Replacements in a minibinder against an ArsR family regulator

The target was an ArsR family transcriptional regulator from Rathayibacter.

Target sequence: MSEYVRPANLTEALDRAIDVLGNRVKVAALLALQEGGATGTELAARLGVSQVLVRYHLVALERLGILTVEPPRSEVDVRRRYFHVDRSALACLVDALNVVLSNTSTEMLPIGGASRTSGLGRADRPAR

Starting binder, a 68-residue minibinder: NKLKRLMKKFEQAQKKAFKEYREVVAEILQNAAENGLSLEEVLQPIIDAGTAAKEQVEEDFLEELEAQ

Structure prediction before any mutation:
Amino acid sequence: MSEYVRPANLTEALDRAIDVLGNRVKVAALLALQEGGATGTELAARLGVSQVLVRYHLVALERLGILTVEPPRSEVDVRRRYFHVDRSALACLVDALNVVLSNTSTEMLPIGGASRTSGLGRADRPAR
Amino acid sequence: NKLKRLMKKFEQAQKKAFKEYREVVAEILQNAAENGLSLEEVLQPIIDAGTAAKEQVEEDFLEELEAQ
């Protein structure tokens, strides 16, 4: 059962963005992976962070769709898996912040506005 | 085993911390809208809020992990 938060696309995108931004291990891992894929053990060494903590955040990033793994998890047992950044997914995450900030400053500003109601003959809306 | 229980405890604490963090972010974004703040001006407060919300949870986890 998933959350039934509305609207699902924008709220989920914002939650994903702040989840990443609000965690220094996730941010550091993404920056390190920009140079190429790496295993969790390699990232833990490079970042100076516990392997358990790094792997926790790498799996979280994979569940968010920001990272992919090579080889895919449903295959065979392998000794090494490499994490790679999905740059399209990362770009969408950054864009979600821009969209929220643009909407916040443009459309959702006036709480006195009748919830962006365009078309009702209330002059209040255009008077803002 | 002990590691599985520790990981479950950590995951639950992370979820609780994220709920509190999300409330702080909502306040930051509302303030940004009211004061016309730029993207750069909200990113650092959001990062700081997330760090503050999760730092103790991660420190507690690492301390318990070392005690294993």

Every structure and binding outcome here was computed, and none was checked by experiment.

Candidate 1. We begin with L62E, in the binder's second helix, where Leu62 lay against the target's Leu53. When it was tried, binding dropped sharply, according to the model. No reliable pose emerged, so there were no new contacts to inspect. Putting a charge beside a leucine may have been costly in this setting. The starting binder remained the working design.

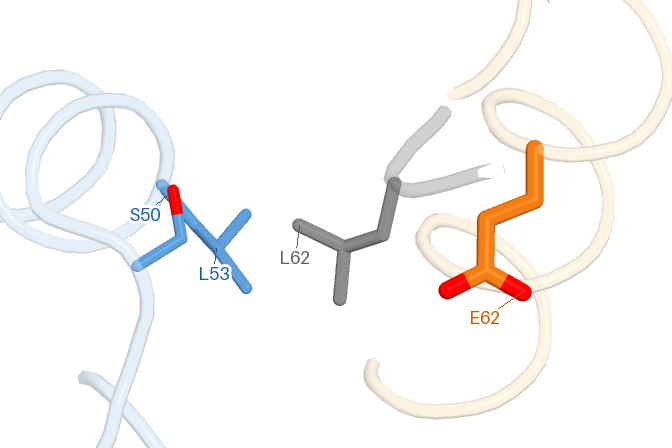
L62E overlaid on the earlier pose near the target's Ser50 and Leu53, with the old side chain gray, the new one orange and target residues blue. In every panel, a dashed line is a polar contact in that particular model; the text counts only contacts that most of the models share.

Candidate 2. F10L took us to the first helix, where Phe10 rested on the target's Leu53 and Tyr56. For this replacement, the model expected binding to fall steeply, and it could not place the binder with confidence. Leucine is hydrophobic too, but it probably could not cover both residues as a broad, flat ring did.

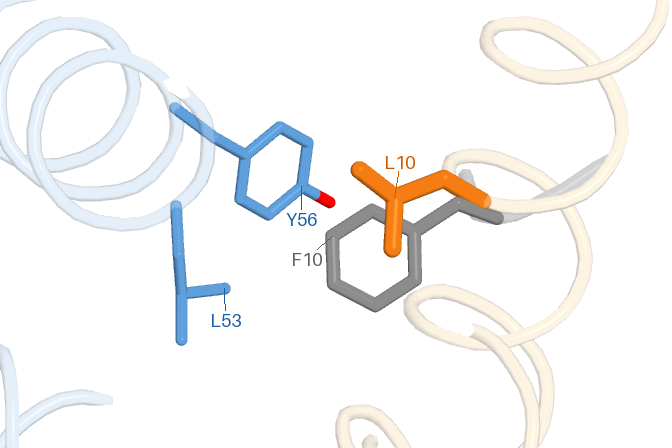
F10L overlaid on the earlier pose, with the target's Leu53 and Tyr56.

Candidate 3. F18Y added a hydroxyl to a first-helix ring that sat against the target's Asp15, Ile18 and Asp19. With it, the binder was predicted to hold the target less firmly. Tyr18 still touched Asp19 and made a hydrogen bond to the backbone of Asp15, but it lost Ile18. The new bond apparently did not repay the lost hydrophobic contact.

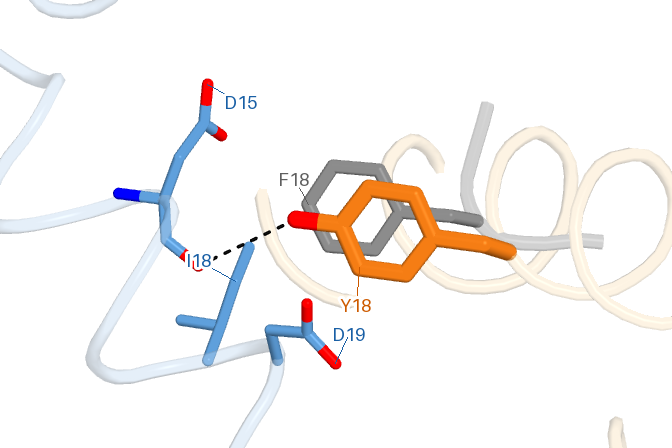
F18Y beside the target's Asp15, Ile18 and Asp19.

Candidate 4. I47M changed a second-helix isoleucine that met the target's Leu21. Taken on its own, it appeared to disfavor binding strongly in the prediction, and the pose became uncertain. Both side chains are greasy, so shape was the likelier issue: methionine is long and flexible, while isoleucine is compact and branched.

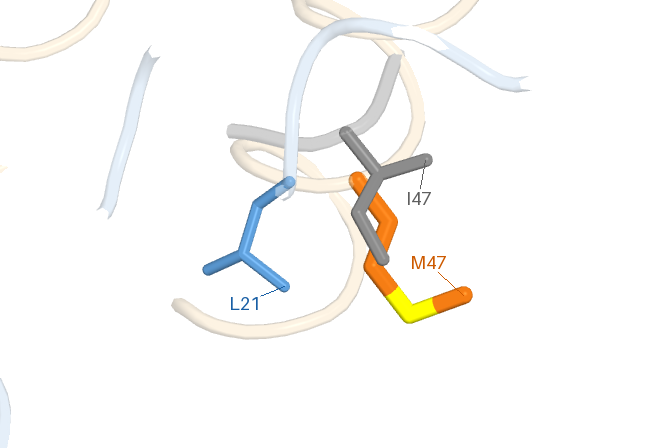
I47M overlaid on the earlier pose, with the target's Leu21.

Candidate 5. Q30E + E58Y altered both helices. Gln30 had no consistent partner, while Glu58 made hydrogen bonds to the target's Asn23 and His57 and touched its Leu53. This candidate gave a large loss in predicted affinity and no trustworthy pose. Because the replacements came together, we could not assign the loss to either.

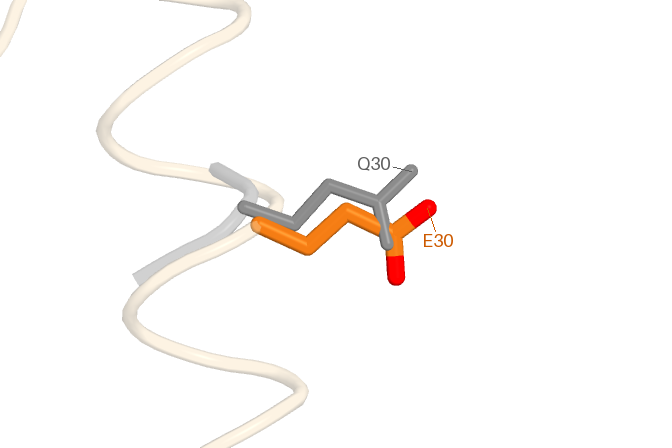
Q30E overlaid on the earlier pose, with no target residue near enough to draw.

Candidate 6. M7E came near the start of the first helix, where Met7 leaned on the target's Tyr56. Modelled binding deteriorated badly against the working design, and the complex had no dependable arrangement. Methionine can spread across an aromatic ring, and a charged glutamate was presumably a poor substitute.

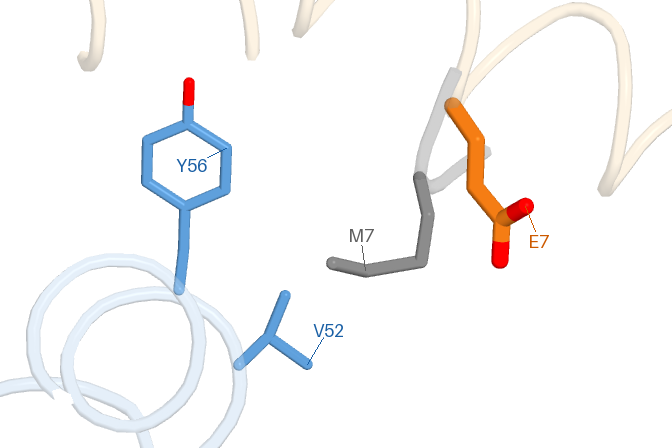
M7E near the target's Val52 and Tyr56.

Candidate 7. F10I returned to the binder's ring on the target's Leu53 and Tyr56. Isoleucine was tried there, and computed binding dropped a long way, with no convincing pose. Two aliphatic side chains had now fared alike, which suggested that this spot needed the size or flatness of phenylalanine as well as its hydrophobicity.

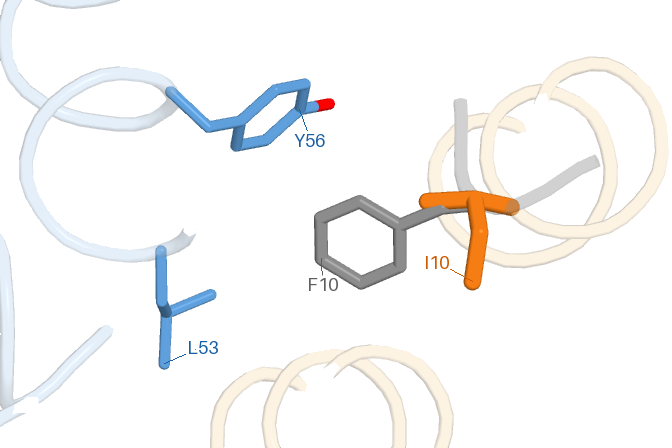
F10I overlaid on the earlier pose, with the target's Leu53 and Tyr56.

Candidate 8. E58K reversed the charge of the glutamate that was hydrogen-bonded to the target's Asn23 and His57, beside Leu53. For this one, the model expected a severe fall in binding and offered no firm placement. Lysine's charged tip can donate hydrogen bonds but cannot accept them, so it may have been mismatched to those polar partners.

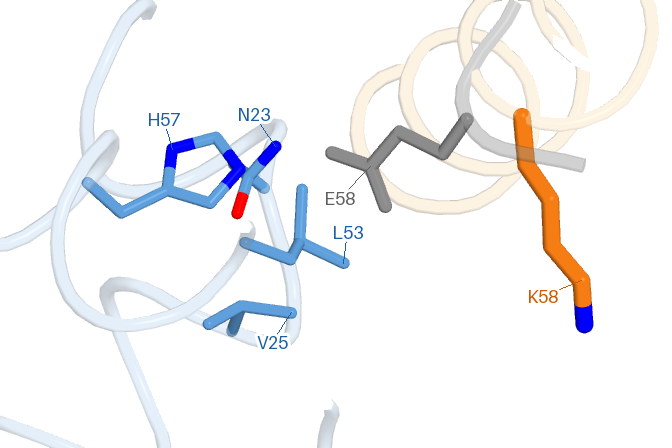
E58K overlaid on the earlier pose, with the target's Asn23, Val25, Leu53 and His57.

Candidate 9. L39V + F61E touched opposite ends of the second helix. Leu39 contacted the target's Leu101, and Phe61 covered its Val52 and Leu53. With the pair, the modelled binder held the target far less firmly, and its position was unresolved. Shortening one hydrophobic side chain or charging the other could each have explained that.

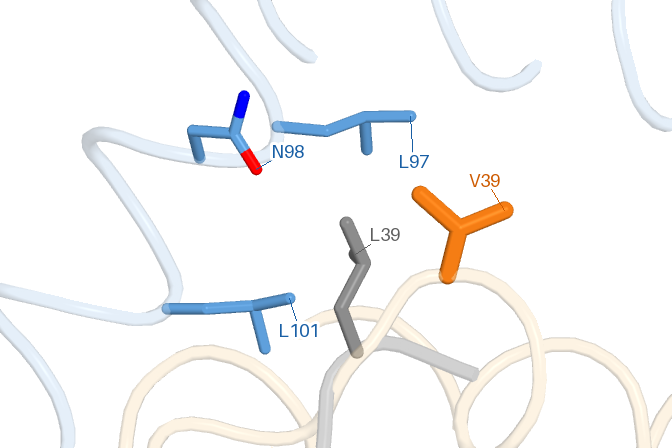
L39V overlaid on the earlier pose, with the target's Leu97, Asn98 and Leu101.

Candidate 10. L39S + L62N put small polar residues in place of the binder leucines facing the target's Leu101 and Leu53, respectively. Taken together, they appeared to weigh heavily against predicted binding, and no credible pose was found. Lost hydrophobic cover was a plausible cause, though we could not separate the two sites.

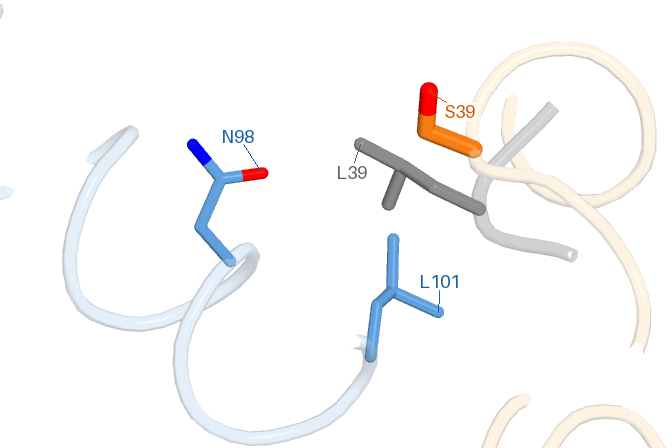
L39S near the target's Asn98 and Leu101.

Candidate 11. Q14E exchanged an amide for an acid in the first helix, where Gln14 lay on the target's Tyr56. This candidate gave a gain in predicted affinity. Glu14 kept the Tyr56 contact, and farther along the helix the binder's Leu29 picked up the target's Leu14. The local contacts did not explain the gain, although a subtle reseating of the helix might have contributed. Q14E entered the working design.

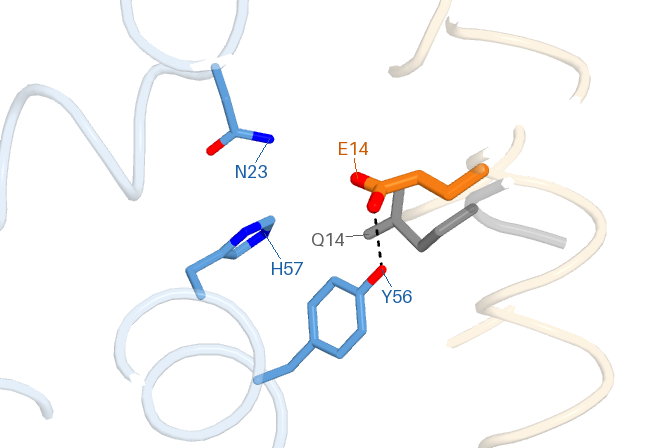
Q14E with the target's Asn23, Tyr56 and His57.

Candidate 12. E11Q + L29A changed two first-helix residues. Glu11 only grazed the target's Tyr56, whereas Leu29 nestled among its Leu14, Val100 and Leu101. Predicted binding deteriorated greatly relative to the working design, leaving no reliable pose. Trimming leucine to alanine probably left a hydrophobic gap, but the loss of charge at position 11 could not be ruled out.

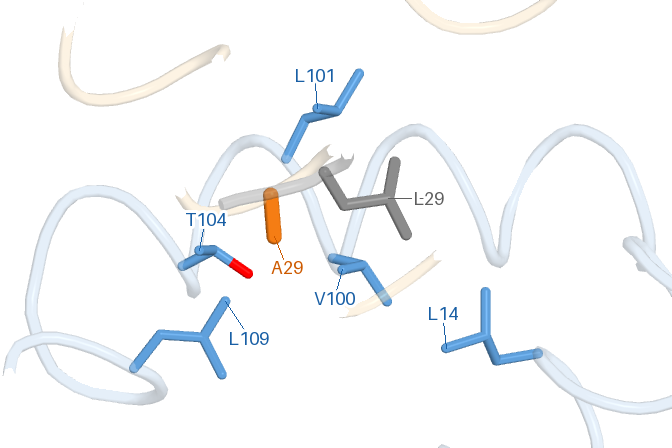
L29A overlaid on the earlier pose, with the target's Leu14, Val100, Leu101, Thr104 and Leu109.

Candidate 13. L62E again replaced the leucine touching the target's Leu53, now in a binder carrying Q14E. It was tried, and binding rose, according to the model. Glu62 kept Leu53, lay against the target's Ser50, and made hydrogen bonds to that serine's side chain and backbone. Elsewhere, the binder's Tyr21 lost a hydrogen bond to the backbone of the target's Gly22. Glutamate seemed to suit this boundary between polar and greasy surface, but the contacts did not reveal why its outcome had reversed once Q14E was present. L62E was carried forward.

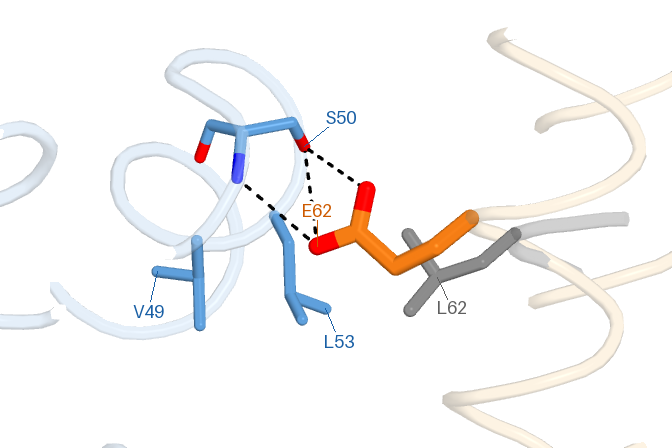
L62E with the target's Val49, Ser50 and Leu53.

Candidate 14. I47M was also revisited, with Q14E + L62E in place and Ile47 still against the target's Leu21. The model expected binding to fall markedly, and it settled on no clear pose. The same result in two backgrounds strengthened the inference that isoleucine's shape mattered here. The working design kept Ile47.

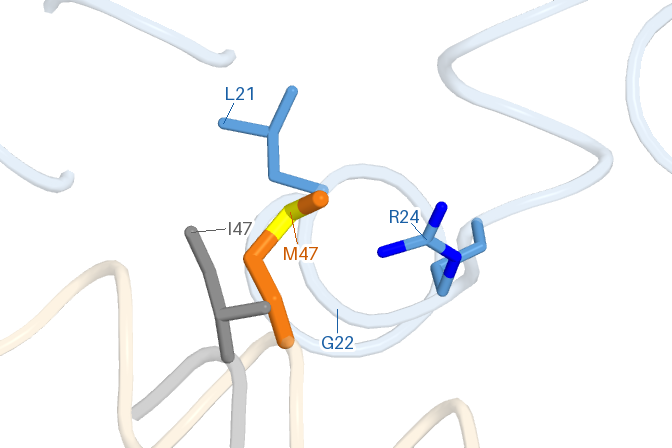
I47M with the target's Leu21, Gly22 and Arg24.

Candidate 15. A26Y + A33K enlarged two alanines late in the first helix. Ala26 just brushed the target's Leu10, and Ala33 touched its Thr104. With both, the binder was predicted to hold the target more firmly. Tyr26 lay against the target's Leu14, Ile18 and Pro110 and made a hydrogen bond to Asp15, while Lys33 bonded to the backbone of Ser105 and Glu107.

The pose shifted as well. The binder's Tyr21 regained its bond to Gly22, its Leu29 reached Leu97 and its Thr51 met Arg24, while its Arg22 left Leu10. The longer side chains probably filled unused space and engaged the loop after the target's last helix, though neither could be credited alone. Both joined the working design.

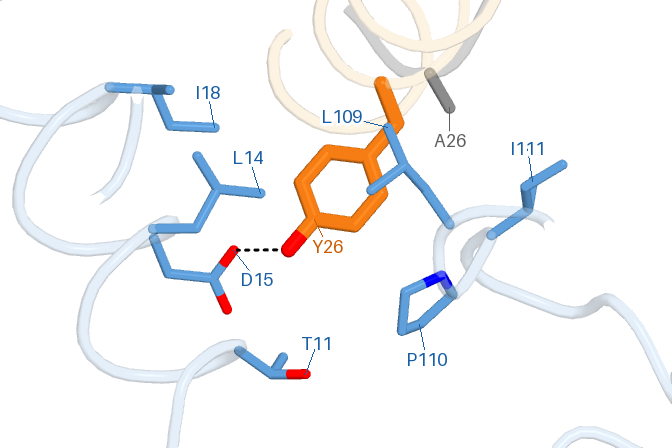
A26Y with target residues including Leu14, Asp15, Ile18 and Pro110.

Candidate 16. E14V + E55F swapped two binder acids for hydrophobic residues. Glu14 by now only skimmed the target's Asn23, and Glu55, in the second helix, formed a salt bridge with its Arg24. Taken together, they appeared strongly unfavorable for computed binding. The binder adopted a different pose, with Val14 lacking a stable partner and Phe55 on the target's Val59 and Arg73. Losing the salt bridge may have helped dislodge it, but either replacement could have been responsible.

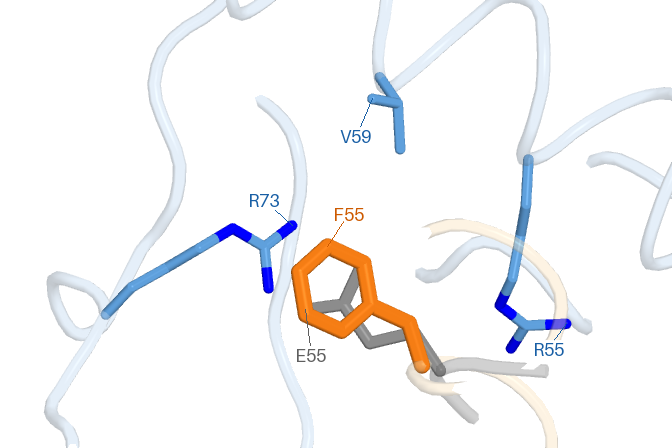
E55F with the target's Arg55, Val59 and Arg73, the old binder overlaid on the new pose.

Candidate 17. E58Y came alone this time, replacing the glutamate that bonded to the target's Asn23 and His57 and touched Leu53. This candidate gave roughly equal predicted affinity. Tyr58 preserved those hydrogen bonds and traded Leu53 for the target's Arg24 and Val25. Elsewhere, the binder's Glu14, Leu29 and Lys33 gained contacts, while its Gln30, Thr51 and Glu62 lost some. Tyrosine can accept a hydrogen bond, which might explain why it was tolerated here when lysine had not been in the starting binder. Since the background had changed, this did not pin the loss in candidate 5 on Q30E. The working design retained Glu58.

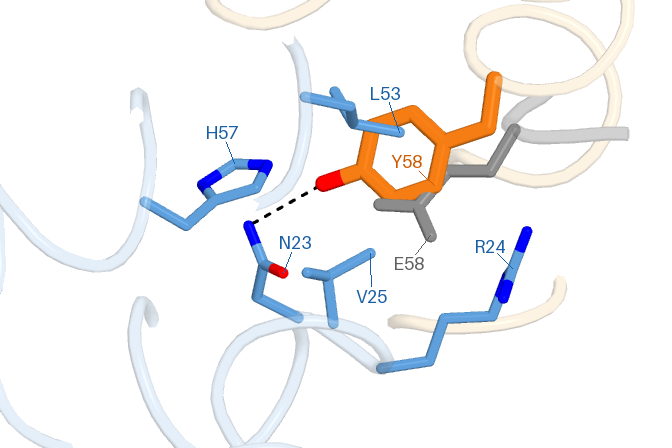
E58Y with the target's Asn23, Arg24, Val25, Leu53 and His57.

Candidate 18. R22V replaced a first-helix arginine that formed a salt bridge with the target's Asp15 and lay along its Ile18. Predicted binding deteriorated steeply against the working design, and no secure pose remained. Valine presumably lacked both the charge for the aspartate and the reach to cover the isoleucine.

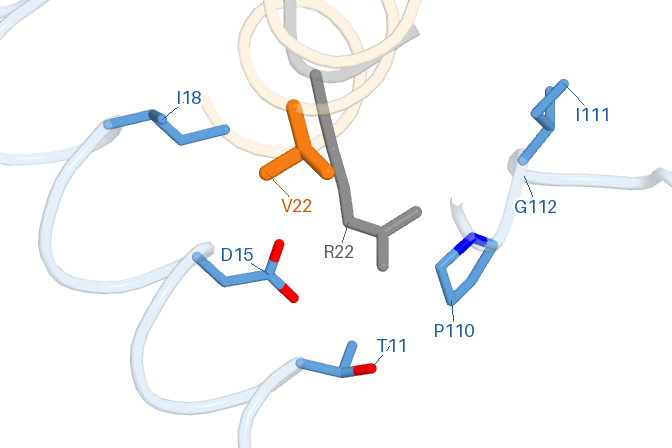
R22V overlaid on the earlier pose, with target residues including Asp15, Ile18 and Pro110.

The best design overall was therefore candidate 15, carrying Q14E + A26Y + A33K + L62E. Its predicted binding was far better than that of the starting binder, and its interface was modelled with confidence.

Final sequence: NKLKRLMKKFEQAEKKAFKEYREVVYEILQNAKENGLSLEEVLQPIIDAGTAAKEQVEEDFEEELEAQ

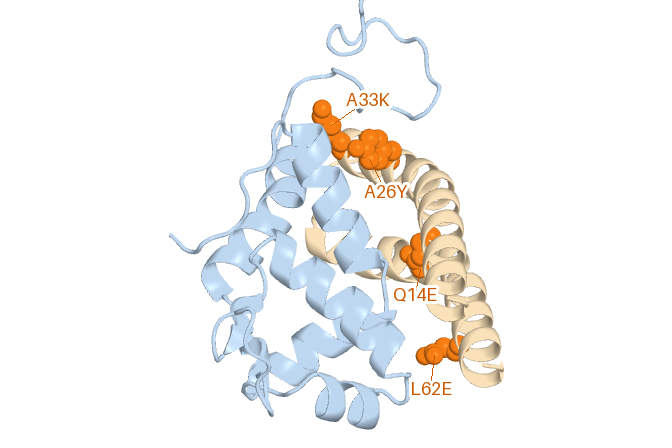
The whole final complex, with the target pale blue, the binder pale orange and the side chains that differ from the start as orange spheres.

So what did this target want? The predictions favored well-fitted hydrophobic side chains on the binder: Met7 and Phe10 at the target's Tyr56, Phe18 at Ile18, and Ile47 at Leu21. Leu29 and Leu39 covered the target's Leu14, Leu97 and Leu101 between them, and Phe61 covered Val52 and Leu53, though these three were only changed in pairs.

Around those patches, the predictions favored matched polar partners: the binder's Arg22 for Asp15, a hydrogen-bonding glutamate or tyrosine at 58 for Asn23 and His57, and probably Glu55 for Arg24. They also favored Glu14, then Glu62 beside the target's Ser50 once Glu14 was present, and Tyr26 together with Lys33 toward the target's C-terminal loop.

The replacements to avoid, by these predictions, were a charge at binder position 7, leucine or isoleucine at 10, an added hydroxyl at 18, valine at 22, methionine at 47 and lysine at 58. Even conservative swaps could be costly, and an outcome in one background did not always hold in another.